Biochemist: The target is a YolD-like protein from Cytophagales: MKTVEKIEKEQIKQLKFCRKEVLADKDARKKRDFDLMRAQALGNLLKNKVSITFETADEKVYQVQTTIWAVGSEFVCLKSDISIPINSIIEIE

The starting nanobody, numbered sequentially along its chain, is: QVQLQESGGGLVQAGGSLRLSCAASGSTFPIEGMGWYRQAPGKQREFVAISTTKEAFYAGSVKGRFTISRDNAKNTVYLQMNSLEPEDTAVYYCNVPTDDVNYWGQGTQVTVSA

In silico complex, binder last:
């Protein structure tokens, strides 16, 4: 079981991501997509922070609490110059 | 307080183009992201596009048809909307997101007729 490290969003700039999809299960990927769209809608209408759990290229797992600026086709934008590839996201709560 | 003023909305036939503008004023902080959301009658407000200091992000439904650009000297964002479809009909809102609050314009109506 991998340890989840909590970080501040500004630390994400130092992390490296790879192209690998971290969720093998198609239903898990669909749930992730639904949760991202829901988080974007709530953040835009209400000030809601979400918890995003993601894996980096070295297979470490991190968690950040943040609002979401935008959910693009391949990336979630958290702040200017800070984004997370959607395929690196394990869970949004 | 940031004030956002949209312009450029209107009525256009399907297949046509419009260019929206949004100017920000009154900011006491560097504006790092400027973007657009839209809301059609009876629907939730949905993301369209955002320009950050380095790049642009688009909703899948508009990618390839809409282009966002930015003039940082004027704190102004533009949305070039090409190949418009009736489904693009909505009120378009300018948005400046931050960690604490979202700033919104009053909206500009875009109507695309068949």

Structural biologist: Every structure and outcome here reflects a prediction of the interface rather than a laboratory measurement.

Biochemist: The first round puts aspartate in place of Thr52, a binder CDR2 residue resting against the target's Ser80. Does that damage predicted binding?

Structural biologist: It does; predicted binding suffers, and the starting design stays. No reliable pose emerges. A carboxylate may be costly to bury beside the target's Trp69 and Cys77.

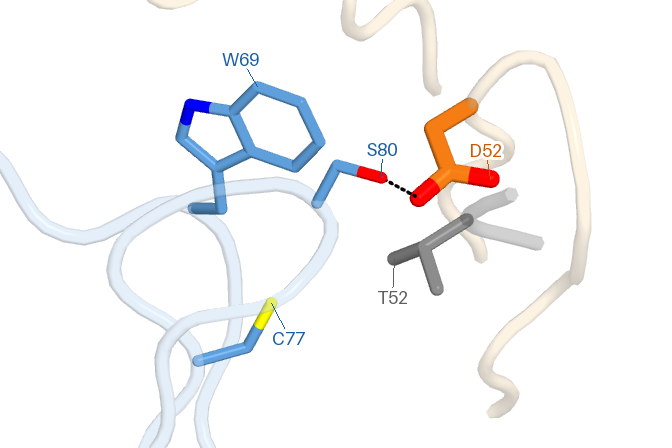
Aspartate in place of Thr52 near Trp69, Cys77 and Ser80, with the old side chain gray, the new one orange and target residues blue. Here and below, any dashes link polar atoms that lie close in one sampled model; some don't hold up in repeat predictions, and the text doesn't count them.

Biochemist: Next is glutamate in place of Asp100, which grazes the target's Lys47 from CDR3. True or false: predicted binding falls below the running best.

Structural biologist: False; it improves, and Glu100 is carried forward. Glutamate still only grazes Lys47, so its own contacts don't explain the gain. Nearby, the binder's Asn102 gains a hydrogen bond to the backbone of the target's Asn44.

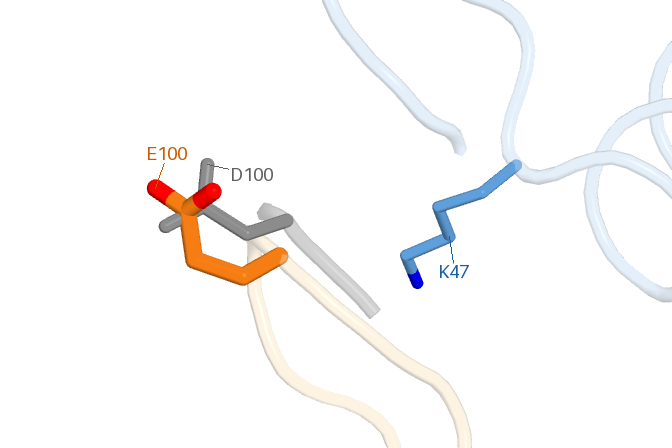
Glutamate in place of Asp100, beside the target's Lys47.

Biochemist: How does recognition change with serine in place of Thr52 and leucine in place of Asn102? The old residues hydrogen-bond to the target's backbone at Ser80 and Asn44, respectively.

Structural biologist: Predicted recognition worsens sharply, leaving the placement uncertain. Serine offers less packing surface and leucine's side chain cannot hydrogen-bond, but either could be responsible.

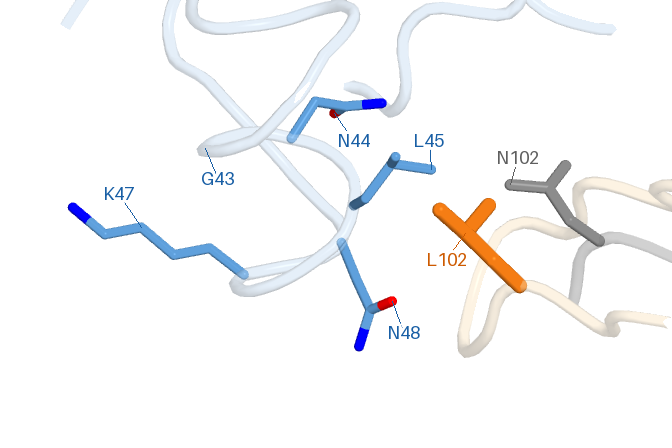
Leucine in place of Asn102, near the target's Asn44 and Lys47.

Biochemist: Predict the effect of leucine in place of Tyr58, a CDR2 residue whose backbone bonds to that of the target's Ser73.

Structural biologist: Complex formation is predicted to be disfavoured. Leucine merely brushes the target's Gly72. The binder's Lys63 also loses its salt bridge to Glu74, and its Thr98 a backbone bond to Lys47. Tyrosine may help position this stretch of backbone.

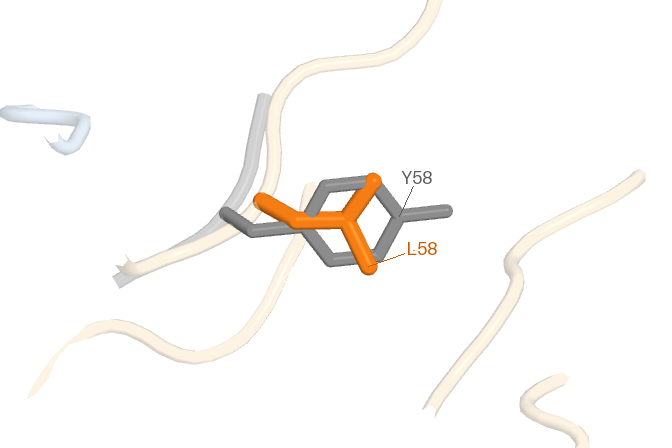
Leucine in place of Tyr58, with no target residue close enough to draw.

Biochemist: Asp99 in CDR3 forms salt bridges with the target's Lys9 and Lys79, though it lies near the like-charged Glu10. Does glutamine in place of Asp99 hurt?

Structural biologist: It does; predicted binding suffers badly, with no dependable pose. Attraction to the lysines probably outweighs repulsion from Glu10, and a neutral amide forfeits it.

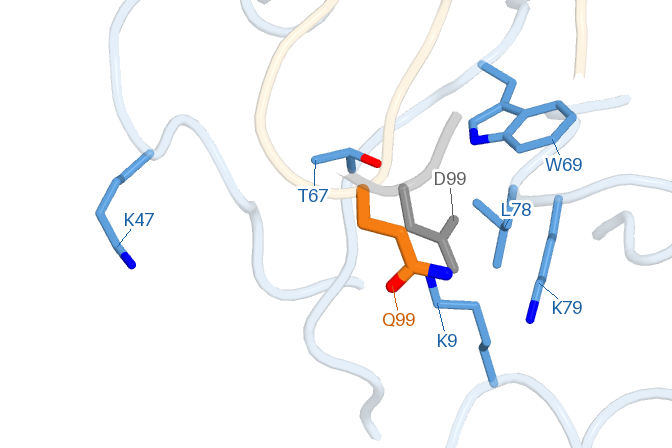
Glutamine in place of Asp99, near the target's Lys9, Trp69 and Lys79.

Biochemist: Ile50 in CDR2 lightly touches the target's Trp69 and Ala70. True or false: arginine in place of Ile50 weakens predicted binding.

Structural biologist: True, and by a lot. The complex has no convincing arrangement. A long, charged side chain probably fits poorly against this nonpolar patch.

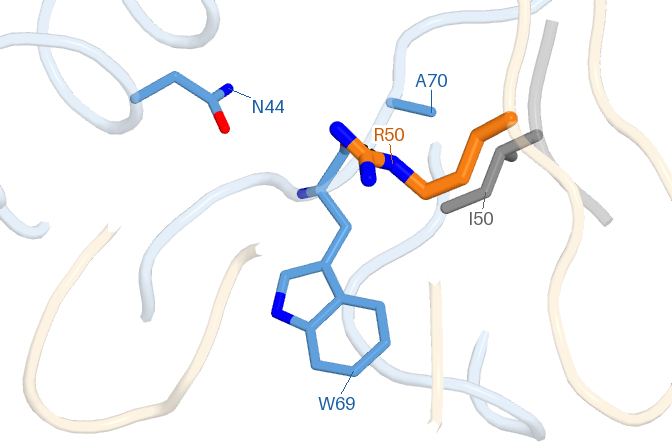
Arginine in place of Ile50, near the target's Asn44, Trp69 and Ala70.

Biochemist: How does glycine in place of Thr52, which lies against the target's Ser80 and bonds to its backbone, alter recognition?

Structural biologist: Predicted recognition is far worse, and the pose is unresolved. Removing the side chain presumably sacrifices packing and may loosen CDR2.

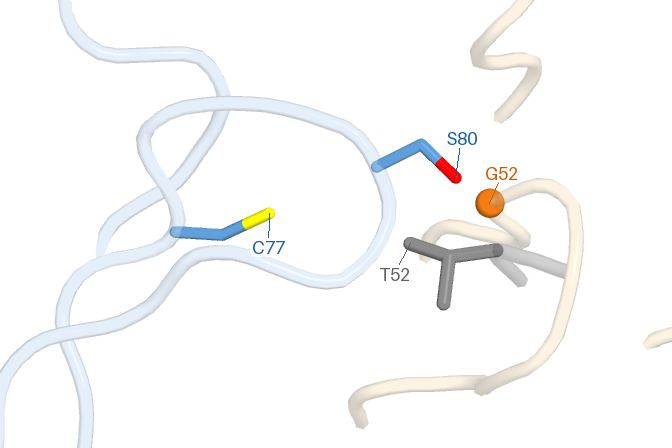
Glycine in place of Thr52, near the target's Cys77 and Ser80.

Biochemist: What about phenylalanine in place of Asp99, with aspartate in place of Asn102? The old residues engage the target's Lys9 and Lys79, and its Asn44 backbone, respectively.

Structural biologist: Complex formation is predicted to be strongly disfavoured, without a trustworthy pose. Losing the charge at 99 could suffice, given the glutamine result, so this says little about Asp102.

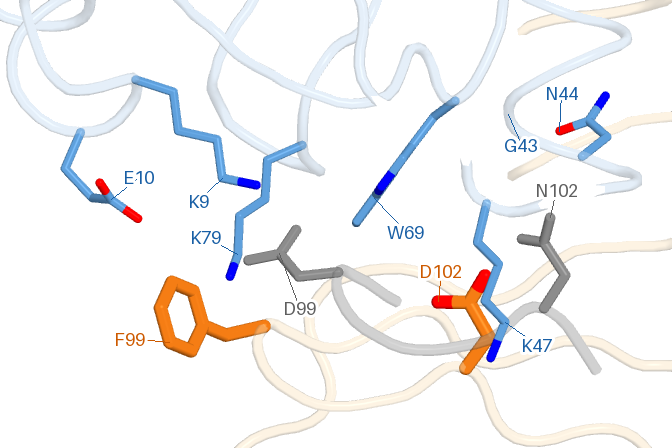
Phenylalanine in place of Asp99 and aspartate in place of Asn102, with the target's Lys9, Asn44, Lys47 and Lys79.

Biochemist: Thr98 in CDR3 bonds through its backbone to the target's Lys47. Assess whether proline in place of Thr98 is damaging.

Structural biologist: It is; predicted binding drops. Proline makes no lasting target contact. The binder's Ile50 settles against Trp69, but its Tyr37, Phe47 and Phe57 lose packing with the target's Gln40, Val71 and Ser83, respectively. The rigid ring may reshape CDR3 and shift the whole binder.

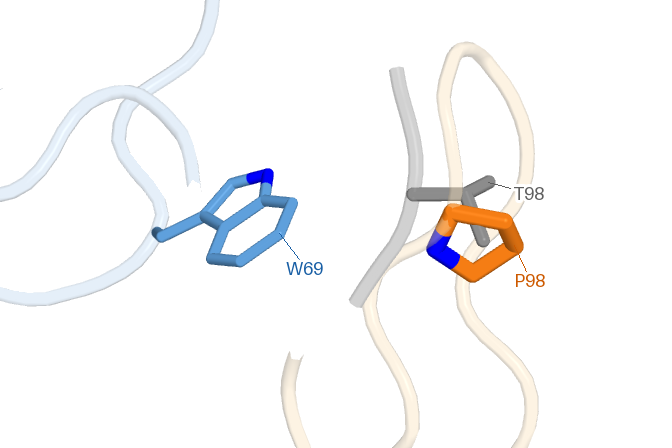
Proline in place of Thr98, near the target's Trp69.

Biochemist: True or false: tyrosine in place of Asp99, the partner of the target's Lys9 and Lys79, lowers predicted binding.

Structural biologist: True, steeply, and no clear pose remains. An aromatic ring can associate with lysine, but here it apparently cannot stand in for a compact carboxylate.

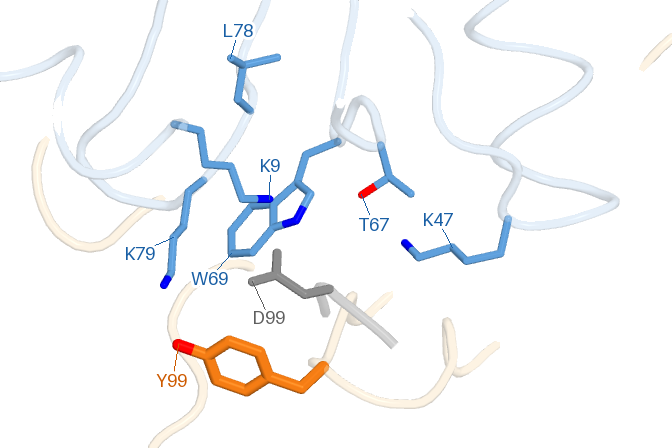
Tyrosine in place of Asp99, laid onto the earlier design's pose near the target's Lys9, Trp69 and Lys79.

Biochemist: Gly33 in CDR1 skims the target's Trp69, and Tyr58 pairs backbones with its Ser73. How do proline in place of Gly33 and phenylalanine in place of Tyr58 affect recognition?

Structural biologist: It is predicted to worsen greatly, with no settled placement. Proline restricts the backbone and phenylalanine removes a hydroxyl; their effects can't be separated.

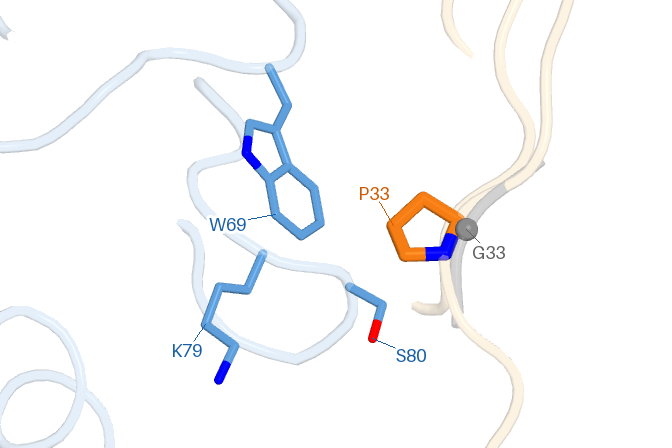
Proline in place of Gly33, near the target's Trp69, Lys79 and Ser80.

Biochemist: Predict the outcome of lysine in place of Glu32, a CDR1 residue lying against the target's Ser80.

Structural biologist: The complex is predicted to be heavily disfavoured, and its geometry is uncertain. Reversing the charge near the target's Lys79 may introduce repulsion.

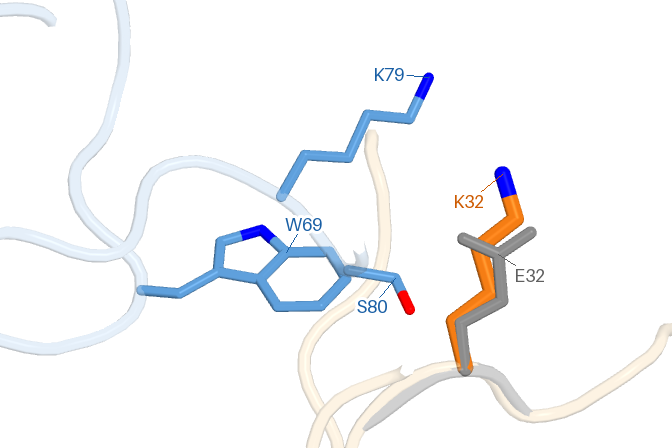
Lysine in place of Glu32, laid onto the earlier design's pose near the target's Trp69, Lys79 and Ser80.

Biochemist: Does threonine in place of Glu32, at that same Ser80 contact, harm binding?

Structural biologist: It does in the prediction, though less than lysine. Threonine stays against Ser80 and adds a backbone hydrogen bond to it. However, the binder's Tyr37 and Thr98 lose their bonds to the target's Gln40 and Lys47. Glutamate's reach or charge may help seat the binder.

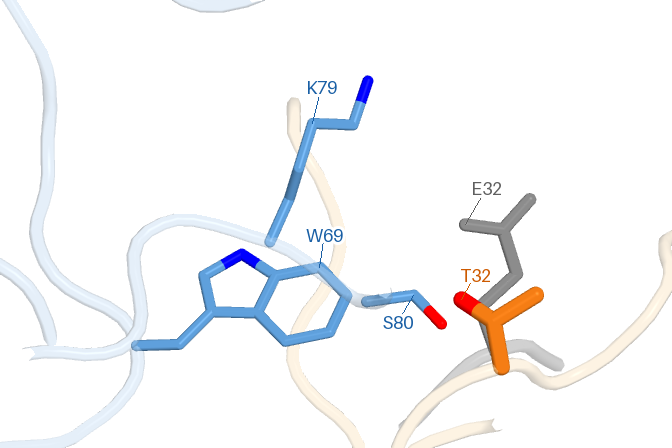
Threonine in place of Glu32, near the target's Trp69, Lys79 and Ser80.

Biochemist: True or false: phenylalanine in place of Glu32, again beside the target's Ser80, binds less well than the running best.

Structural biologist: True; predicted binding is much poorer, with no credible pose. Together, these variants suggest that the site prefers a flexible acid to a positive, short or aromatic side chain.

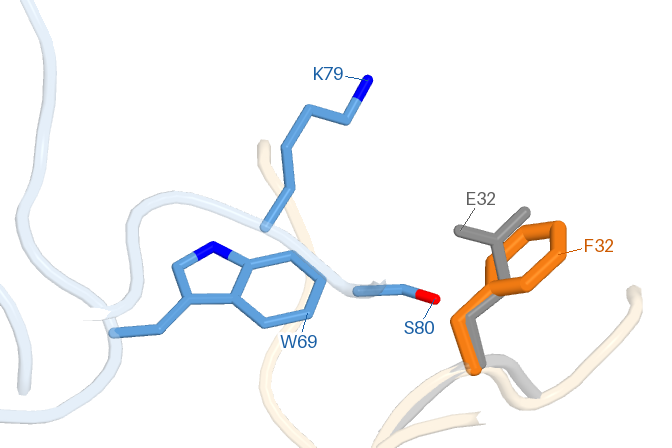
Phenylalanine in place of Glu32, near the target's Trp69, Lys79 and Ser80.

Biochemist: How does recognition respond to leucine in place of Gly33 and glutamate in place of Thr98? The old residues brush the target's Trp69 and bond to its Lys47, respectively.

Structural biologist: Predicted recognition deteriorates severely, leaving no firm pose. Leucine might crowd Trp69, or glutamate might disturb CDR3; neither is isolated.

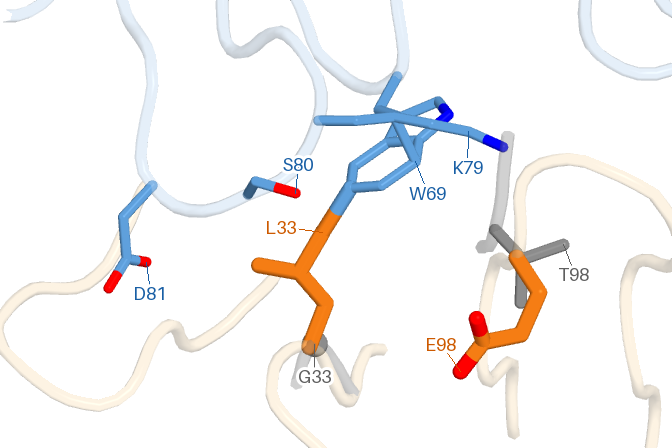
Leucine in place of Gly33 and glutamate in place of Thr98, with the target's Trp69, Lys79, Ser80 and Asp81.

Biochemist: Now come arginine in place of Glu55, isoleucine in place of Phe57 and serine in place of Asp99. On the target, Glu55 grazes Ser83, Phe57 lies against Phe75, Cys77 and Ser83, and Asp99 pairs with Lys9 and Lys79. Your prediction?

Structural biologist: Complex formation is disfavoured, and the computed pose is unreliable. Losing aromatic packing or the salt bridges could each contribute, and arginine's part is unknown.

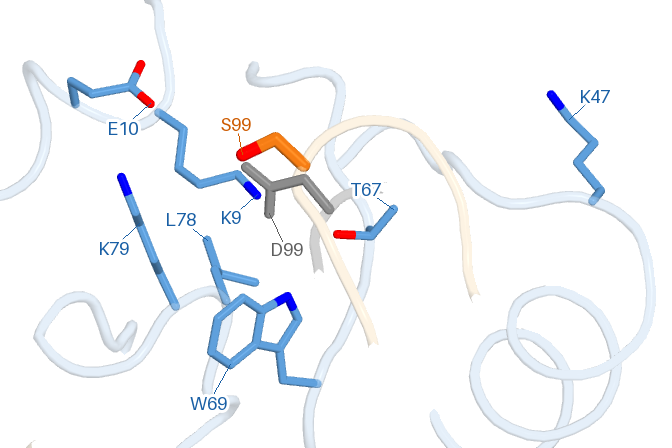
Serine in place of Asp99, near the target's Lys9, Glu10 and Lys79.

Biochemist: Assess methionine in place of Thr52 with glutamate in place of Val101. Thr52 contacts the target's Ser80, while Val101 just reaches its Lys47. Does binding suffer?

Structural biologist: It doesn't; predicted binding improves, and both substitutions join the running best. Methionine nestles against the target's Trp69, Cys77 and Asp81, while glutamate only skims Lys47. The binder's Thr53 moves its backbone bond from Ser80 to Asp81, and its Glu32 now leans on Lys79 and bonds to Ser80's backbone. The binder's Tyr37 loses its Gln40 bond. Methionine plausibly fills space that smaller residues leave, though the pair shares the credit.

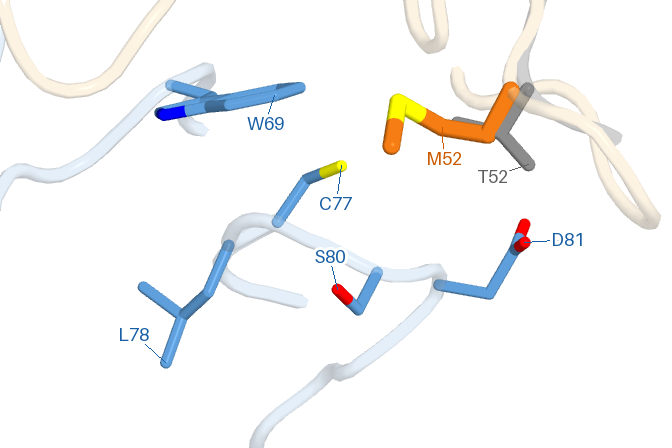
Methionine in place of Thr52, near the target's Trp69, Cys77 and Asp81.

Biochemist: Next are lysine in place of Glu55, valine in place of Glu101 and aspartate in place of Asn102. On the target, Glu55 grazes Asp81, Glu101 grazes Lys47, and Asn102 bonds to Gly43 and Asn44. True or false: predicted binding declines.

Structural biologist: False; it improves, and all three are kept. Lys55 bonds to Asp81's backbone, and the restored Val101 remains peripheral. Asp102 keeps a hydrogen bond to Asn44 and adds packing and a salt bridge with Lys47. The binder's Tyr37 regains its Gln40 bond. Better charge matching at 55 and 102 is a likely reason, though neither is isolated. Asp102's earlier setback came alongside the loss of Asp99.

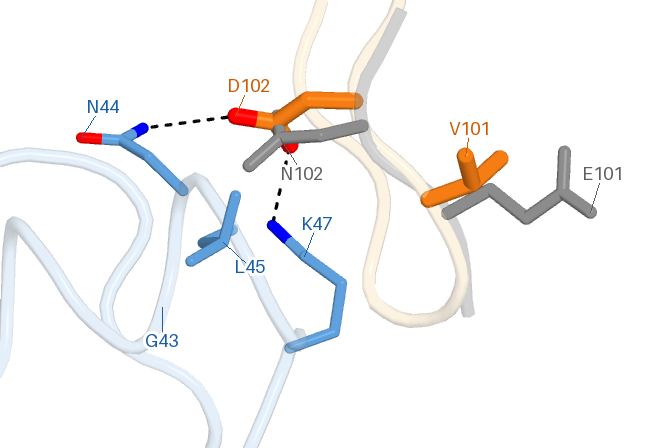
Aspartate in place of Asn102 and valine in place of Glu101, near the target's Asn44 and Lys47.

Biochemist: How does recognition change with asparagine in place of Gly33, glycine in place of Ile50 and asparagine in place of Asp99? On the target, Gly33 brushes Trp69, Ile50 brushes Ala70 and Cys77, and Asp99 pairs with Lys9, bonds to Trp69 and rests on Lys79.

Structural biologist: Predicted recognition worsens, so the running best stands. Asn33 meets Trp69 and bonds to the backbones of the target's Leu78 and Asp81, while Gly50 skims Trp69. Asn99 hydrogen-bonds to Lys9 and Ser80, but the salt bridge is gone. The binder's Glu32 leaves Trp69 and Lys79 and approaches the like-charged Asp81. The new bonds may not repay those electrostatic costs.

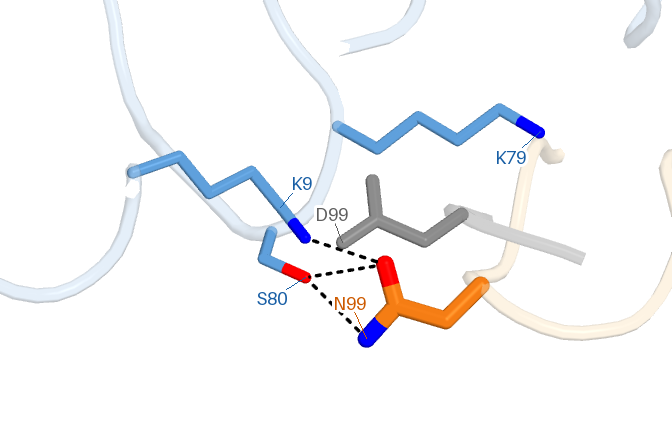
Asparagine in place of Asp99, with the old binder laid onto the new pose, near the target's Lys9, Lys79 and Ser80.

Biochemist: Which design is best overall?

Structural biologist: The one carrying Met52, Lys55, Glu100 and Asp102. It is predicted to bind far better than the start, with a confidently modelled interface: QVQLQESGGGLVQAGGSLRLSCAASGSTFPIEGMGWYRQAPGKQREFVAISMTKKAFYAGSVKGRFTISRDNAKNTVYLQMNSLEPEDTAVYYCNVPTDEVDYWGQGTQVTVSA

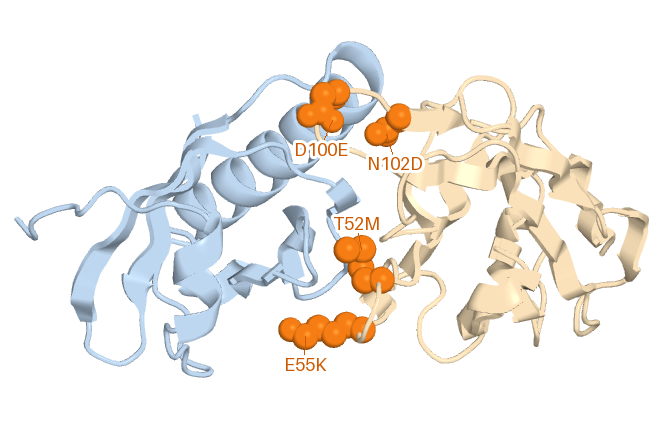
The final complex, with the target pale blue, the binder pale orange and side chains that differ from the start as orange spheres.

Biochemist: What does this target want from a binder?

Structural biologist: The predictions favour nonpolar cover for the target's strands. The binder's Met52 and Pro97 meet Trp69, its Phe57 covers Phe75 and Cys77, and its Phe47 covers Ala70 through Gly72. The binder's Tyr37 and Trp104 rest against the target's helical Asn44.

Around that core, they favour matched charges: binder Asp99 by Lys9 and Lys79, Glu32 by Lys79, Asp102 by Lys47, and Lys63 by Glu74. Binder residues 53 to 55 hydrogen-bond to the target's Asp81, with lysine at 55. Glutamate is preferred to aspartate at 100, for unclear reasons.

They also favour keeping the binder's Tyr58 and Thr98, whose backbones bond to the target, and probably Gly33, although it only changes in combinations. Above all, they argue against neutralising Asp99, replacing Glu32, putting arginine at 50, or leaving position 52 tiny or acidic.